# Side-chain substitutions in a minibinder against a Bradyrhizobium SMI1/KNR4 family protein

The target is an SMI1/KNR4 family protein from Bradyrhizobium.

Target sequence: MVEALGARMRSFGLVLHGQLTEKQWKEFLVAVCDAIGMYPVGEPAVWTYPLEGKGGIGQTLMLPITESFLVVDTWSDHDGAYLFVCSCREFAIGVVFDSAESFGLKPSAAEDGAFFHQLRLK

Starting minibinder: MSEDIERVELEVELSDGRIIDVTIKPDDDLDEFSKEIYVKENDAEDYHLARFLRYMIMYLYLLTGRNYSATARDRNGEEIIYIREAFKLR

A model of the two together, with the target as the first chain:
């Protein structure tokens, strides 16, 4: 699975301003997956946890993809979410920006994150 | 998709030039409420790596149904990040 990558993956993070419902976040992750030319291997998974001291909730939503994944972290008390894209395939970052804008989100930054050179499985 | 993944070894080059060794292994005895996260330094690169490790554990859980723990070490062998967090699907 990850052997096809030659032990190299690309990742970046992106702050998104705006608020979506849990259902809309799932739809967004699927839309991003489609825009970058990939296919999910499962439904978006959701983890939900309380936010300390404020009475809100935080969520992590992950869309599993073959040798890749998309994640968004959300906070109900913030006008912001964090999108993390980890992909074994090259894609134009602009399509991610376009997908975000089509959902009414405003991307504020892209991070060139750590590059992963090798994955060894036993 | 029930590949049994017993060990993931990564060599990670951070954008600040550091080379970090990552080991991710099953932690089958992890308590379902466990959440132990250690990040030695409060800088952006270490937080980015910690986010990646946490997401890798989540991804491996989705693929295998097992909980994993992750450790990152600098080239001196010093543990700079570890994550022992159980995940449960909703």
């Amino acid at each position: 699975m990850v052997e096809a990558l030659g032990a190299r993956m690309r990742s970046f993070g992106l702050v998104l301003h705006g608020q979506l419902t849990e259902k809309q976040w799932k739809e967004f992750l699927v839309a991003v997956c489609d825009a970058i030319g990939m296919y999910p291997v499962g439904e978006p998974a959701v983890w939900t946890y309380p936010l300390e001291g404020k009475g809100g909730i935080g969520q992590t939503l992950m869309l599993p993809i073959t040798e890749s994944f998309l994640v968004v972290d959300t906070w109900s008390d913030h006008d912001g979410a964090y999108l993390f894209v980890c992909s074994c395939r090259e894609f134009a970052i602009g399509v991610v920006f376009d997908s975000a804008e089509s959902f009414g989100l405003k991307p504020s930054a892209a991070e060139d994150g750590a590059f992963f050179h090798q994955l060894r499985l036993k | 998709m029930s590949e049994d993944i017993e060990r993931v070894e990564l060599e990670v080059e951070l954008s600040d030039g550091r080379i970090i060794d990552v080991t991710i292994k099953p932690d089958d005895d992890l308590d379902e409420f466990s959440k132990e996260i250690y990040v030695k330094e409060n800088d952006a690169e270490d937080y980015h790596l910690a986010r990646f490790l946490r997401y890798m554990i989540m991804y491996l859980y989705l693929l295998t149904g097992r909980n994993y723990s992750a450790t990152a070490r600098d080239r001196n062998g010093e543990e700079i990040i570890y994550i022992r967090e159980a995940f449960k699907l909703r």

All structures and binding outcomes described here are computed, and none has been measured.

## 1. R7Y and Y55L

With R7Y in a loop and Y55L in helix 1, the binder scores far below the starting design, which remains the running best. Originally, binder R7 rests on target K122, while Y55 lies against target F69, V71 and F84 and hydrogen-bonds to D73. The new design cannot be placed reliably on the target. Losing the tyrosine's ring and hydroxyl is a plausible cause, but the two substitutions are not separated.

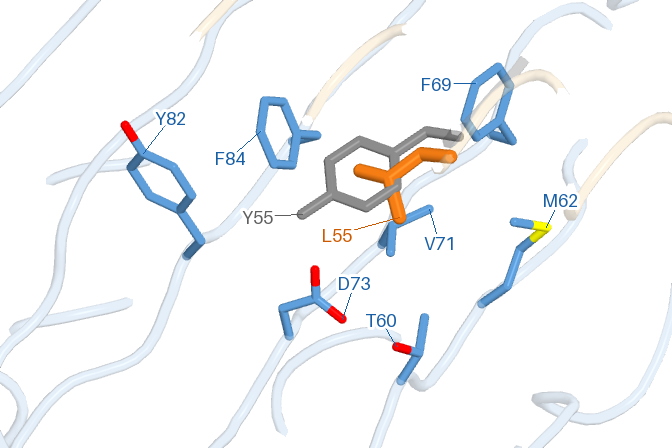
Y55L near target F69, V71, D73 and F84, with the old side chain gray, the new one orange and target residues blue. The close-ups each come from a single predicted structure, whose polar contacts are dashed; a bond that most other predictions lack is treated as absent in the text.

## 2. L49H

L49H, in helix 1, scores about level with the running best and is not kept. The leucine has no consistent partner, whereas histidine touches and hydrogen-bonds to target H117. The binder shifts, gaining backbone hydrogen bonds to target Q118 and R120, but binder F52 loses target F69 and E9 its packing against target R120. Gains and losses may cancel.

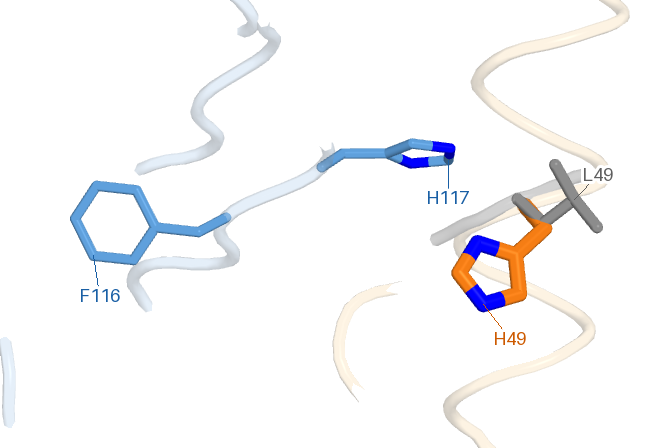
L49H beside target F116 and H117.

## 3. L49M

Predicted binding is essentially unchanged by L49M, so leucine stays. Neither hydrophobic side chain engages the target steadily from this helix position, and the loss of packing between binder E9 and target R120 has no evident cost.

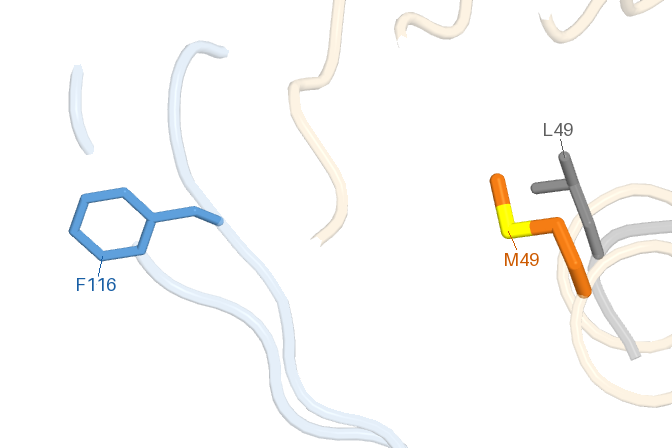
L49M with target F116.

## 4. H48R

The design carrying H48R in helix 1 is predicted to bind better and becomes the running best. The histidine lies against target F84 and G113, while the arginine finds no lasting partner, so the contacts do not explain the gain.

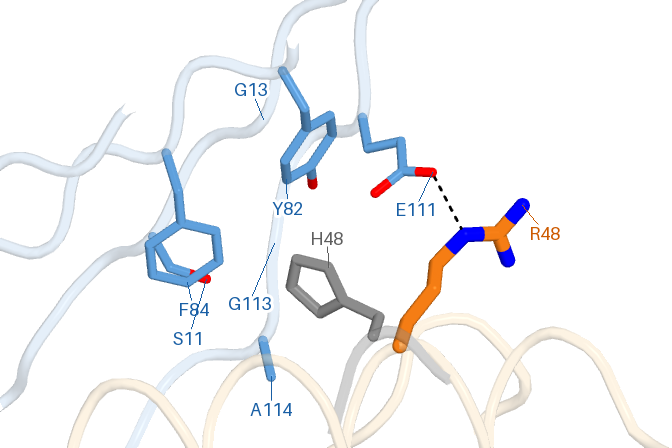
H48R amid target Y82, F84, E111 and G113.

## 5. F52M, R54K and Y61A

Together, F52M, R54K and Y61A in helix 1 score above the running best, and all are carried forward. Binder M52 keeps the phenylalanine's contact with target F84 but not F69. Where R54 only grazes target T60, K54 forms a salt bridge with target D73, and A61 gives up a marginal contact with target W47. The new charge pair is an attractive explanation, although no single substitution can take the credit.

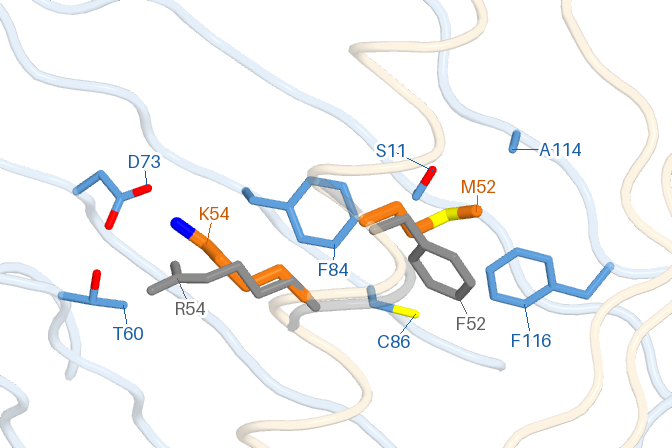
F52M and R54K with target T60, D73 and F84.

## 6. D4E and F87M

The loop substitutions D4E and F87M make little predicted difference and are set aside. The longer acid at binder position 4 just reaches target L121. Like phenylalanine, M87 leans on target W47 and hydrogen-bonds to it through the backbone, suggesting that this contact needs no aromatic ring.

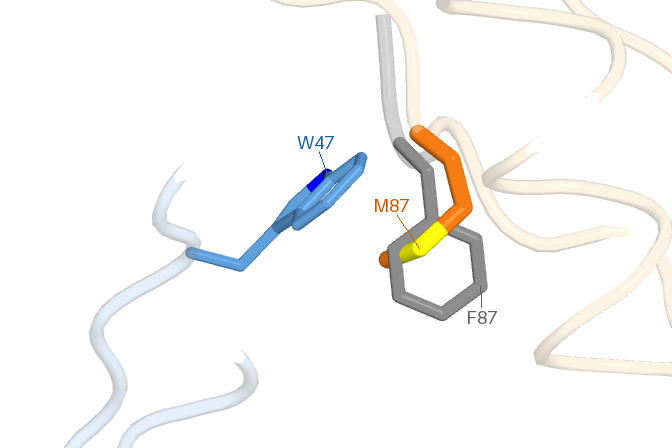
F87M against target W47.

## 7. E6D and L10I

Combining E6D in a loop with L10I in strand 1 gives a design on a par with the running best, which stands. Shortening the acid weakens its contact with target K122. Isoleucine settles against target H117 and L119, where leucine only brushes Q118, so one change may offset the other.

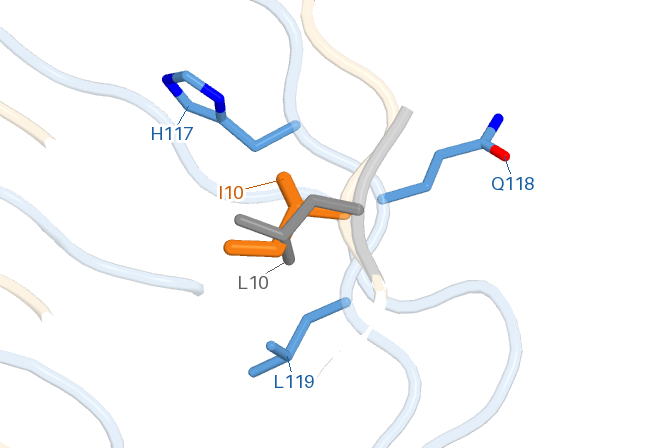
L10I alongside target H117, Q118 and L119.

## 8. E11D, E13Q and M56I

E11D and E13Q in strand 1, with M56I in helix 1, leave predicted binding about the same and are not retained. Binder position 11 stays loosely associated with target F115 to H117, and I56 preserves methionine's hydrophobic contact with target F69. Binder Q13 replaces glancing contacts with a backbone hydrogen bond to target F115, without a net benefit.

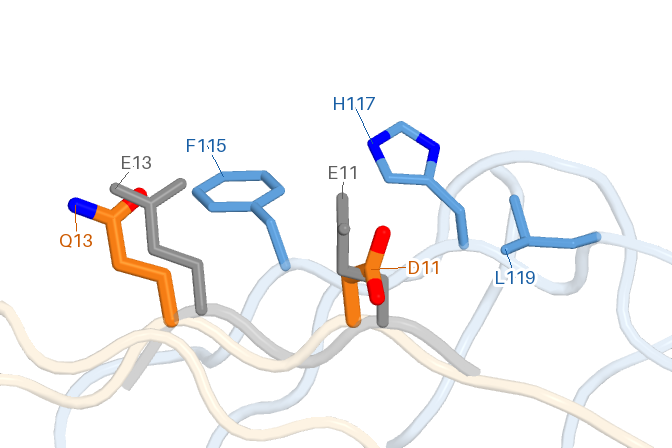
E11D and E13Q near target F115, H117 and L119.

## 9. R7E, L62V and L89K

A design with L62V in helix 1 and the loop substitutions R7E and L89K roughly ties the running best and does not replace it. The charge reversal at binder position 7 creates a salt bridge with target K122. The smaller V62 keeps target P64 but exchanges A45 and M62 for W47. Binder K89 still lies on target W47 and adds a hydrogen bond to the V46 backbone. Extra polar contacts thus need not improve a design.

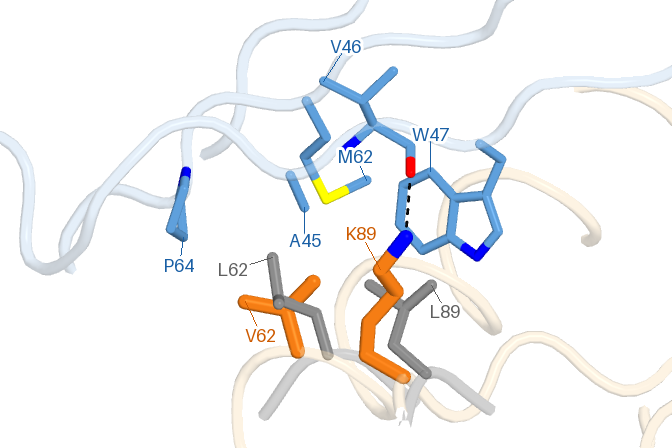
L62V and L89K with target A45, V46, W47, M62 and P64.

## 10. D4S, E11Q and Y55W

The binder is predicted to bind far worse with D4S in a loop, E11Q in strand 1 and Y55W in helix 1, and all are discarded. Position 4 has no stable contact before or after, and Q11 loses only faint ones. Binder W55 still meets target V71, D73, Y82 and F84, but loses F69 and the hydrogen bond to D73. As with leucine in design 1, a poorer fit and the missing hydroxyl are likely causes, though neither design isolates position 55.

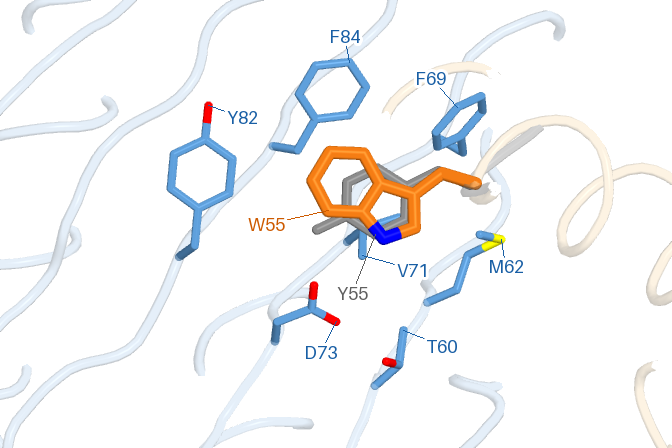
Y55W among target F69, V71, D73, Y82 and F84.

## 11. I5L and E11F

Pairing I5L in a loop with E11F in strand 1 scores much like the running best, and neither is adopted. Binder position 5 loses a slight contact with target L121. F11 merely skims target Q118 and R120, so the added ring appears to find no hydrophobic site to fill.

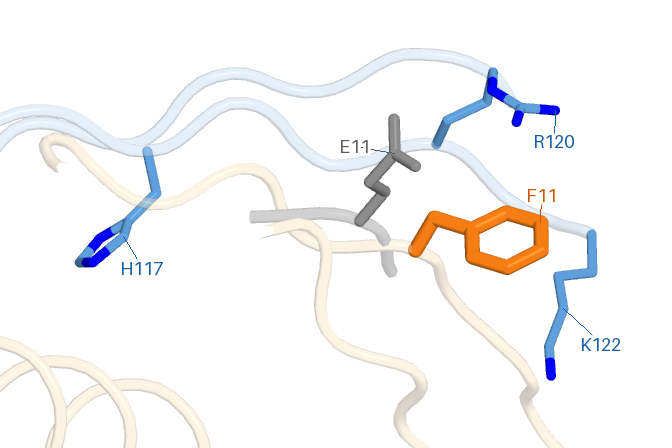
E11F near target H117, R120 and K122.

## 12. R51Y

R51Y in helix 1 is predicted to bind about equally well, and arginine is retained. Arginine rests on target Y82 and hydrogen-bonds to it, whereas tyrosine makes only light contact with target D73 and Y82. Gains elsewhere, including a salt bridge from binder E11 to target R120, may compensate.

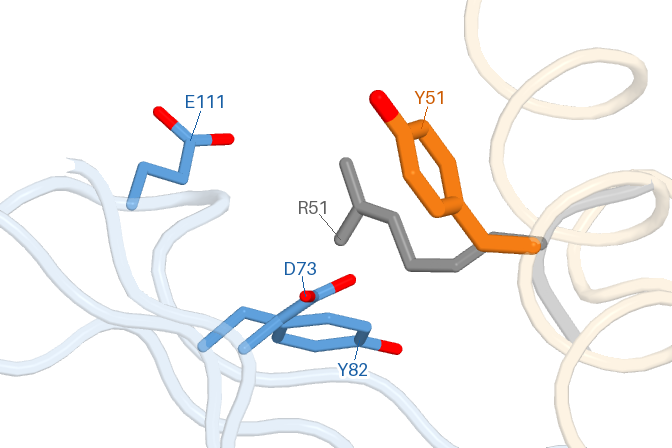
R51Y beside target D73, Y82 and E111.

## 13. E11V, K54A and L89V

E11V in strand 1, K54A in helix 1 and L89V in a loop together score far below the running best and are dropped. Binder V11 gains packing against target R120 and K122 and a backbone hydrogen bond with R120. However, A54 cannot form the salt bridge to target D73, the shorter V89 leaves target W47, and binder F87 loses its backbone hydrogen bond to that tryptophan. These losses probably outweigh the gain, in unknown shares.

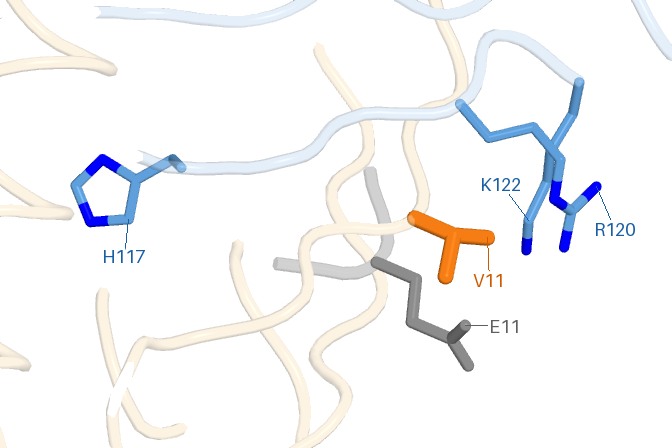
E11V with target H117, R120 and K122.

## 14. Y59H

With Y59H in helix 1, the prediction hardly moves, and tyrosine stays. The smaller ring keeps target M62 and F69 but loses P64, S68 and the hydrogen bond to the I65 backbone. Either those contacts are dispensable, or new ones, from binder S15 to target F116 and binder M56 to target L119, make up for them.

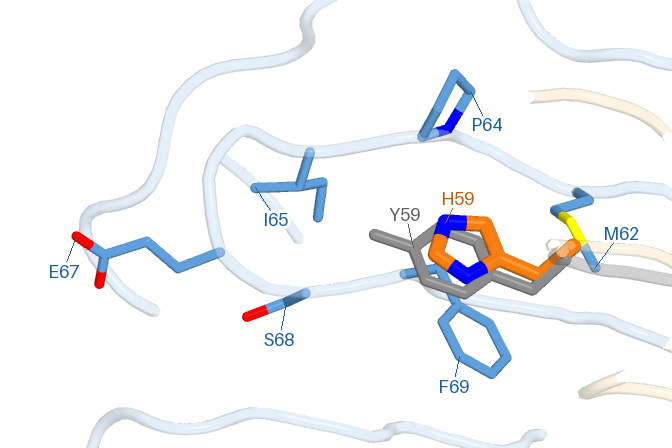
Y59H near target M62, P64, I65, S68 and F69.

## 15. M58L

M58L, alone in helix 1, is predicted to bind worse and is not kept. Methionine lies against target W47 and T60, while leucine meets M62 instead, and binder F87 loses its backbone hydrogen bond to target W47. A long, unbranched side chain seems to suit this site better. Gains elsewhere, such as a salt bridge from binder R51 to target D73, do not rescue the design.

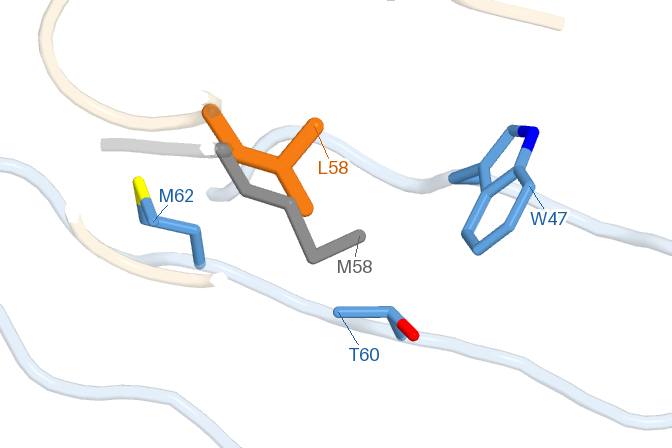
M58L with target W47, T60 and M62.

## 16. E11Q

On its own, E11Q in strand 1 scores level with the running best, which is unchanged. Acid and amide alike make only fleeting contact around target F116 to Q118. Since design 10 also contains E11Q, this strengthens the inference that Y55W drives the large drop there.

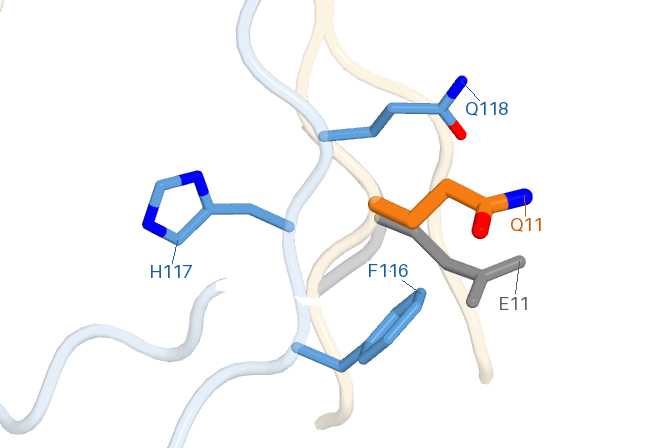
E11Q alongside target F116, H117 and Q118.

## 17. E9D and L49I

E9D in strand 1 and L49I in helix 1 yield a design that scores above the running best and replaces it. Binder E9 only grazes target Q118 to R120, whereas D9 lies against target K122 and pairs with its backbone. I49 reaches target H117, where leucine has no steady partner. Binder E11 also gains a salt bridge with target R120, and binder E45 a hydrogen bond to target H117. Better seating along the target's strand may explain the gain, but neither substitution is tested alone.

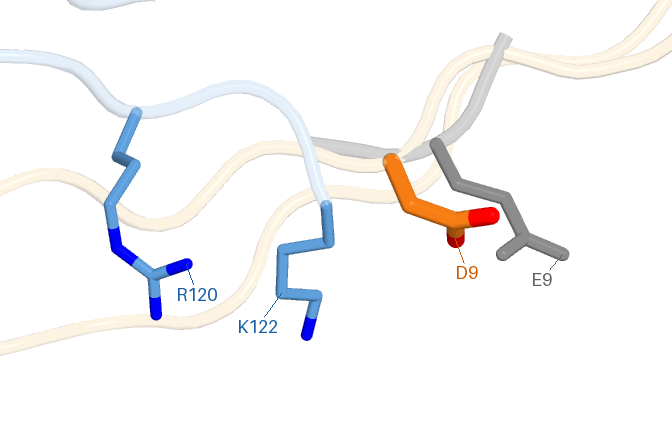
E9D beside target R120 and K122.

## 18. L10D

Introducing L10D into strand 1 gives a design predicted to bind worse, so leucine remains. Leucine rests on target L121, while aspartate meets target F116 and hydrogen-bonds to the H117 backbone. The binder shifts, and its D9 and E11 lose their backbone pairing with target K122 and R120. Because isoleucine is tolerated in design 7, a hydrophobic residue here probably helps keep the strands aligned.

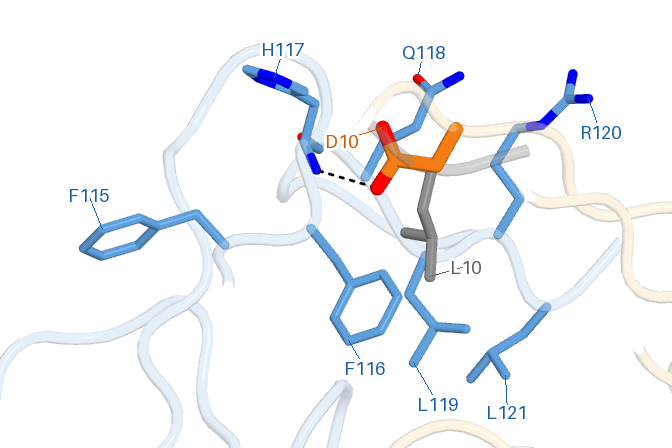
L10D along target F116, H117, L119 and L121.

## The resulting binder and what the target favors

The best design overall is design 17, which carries E9D, H48R, L49I, F52M, R54K and Y61A. It is predicted to bind far better than the start, with a confidently modelled interface.

Final sequence: MSEDIERVDLEVELSDGRIIDVTIKPDDDLDEFSKEIYVKENDAEDYRIARMLKYMIMYLALLTGRNYSATARDRNGEEIIYIREAFKLR

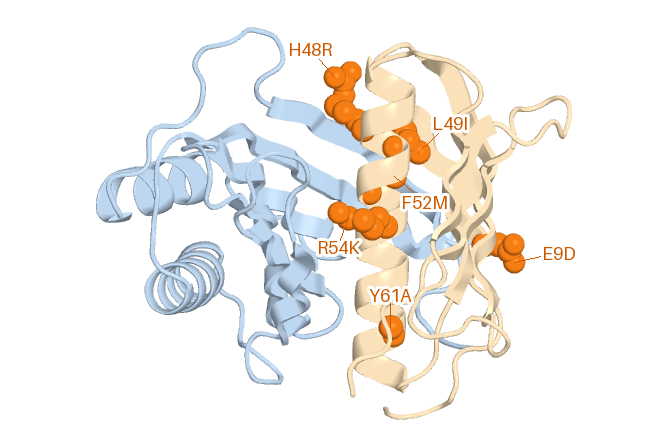
The final complex, with the target pale blue, the binder pale orange and side chains that differ from the start as orange spheres.

The predictions favor a helix that covers the target's hydrophobic strand residues while satisfying its D73. On the binder, this means tyrosine at 55, against target F69, V71 and F84 and hydrogen-bonded to D73, and lysine at 54 to pair with the same acid. Methionine is preferred at 58, against target W47 and T60. Binder M52, M56, Y59 and L62 extend the packing, and positions 87 and 89 appear to need side chains long enough to reach target W47. Arginine is favored over histidine at 48, for unclear reasons.

The predictions also favor backbone pairing of binder positions 9, 11 and 13 with target K122, R120 and Q118, supported by a hydrophobic residue at 10 and by D9 combined with I49. The side chain at 11 seems tolerant of change. The substitutions to avoid are aspartate at 10 and leucine at 58 and, on the less direct evidence of combined changes, leucine or tryptophan at 55 and shortening 54 and 89 together.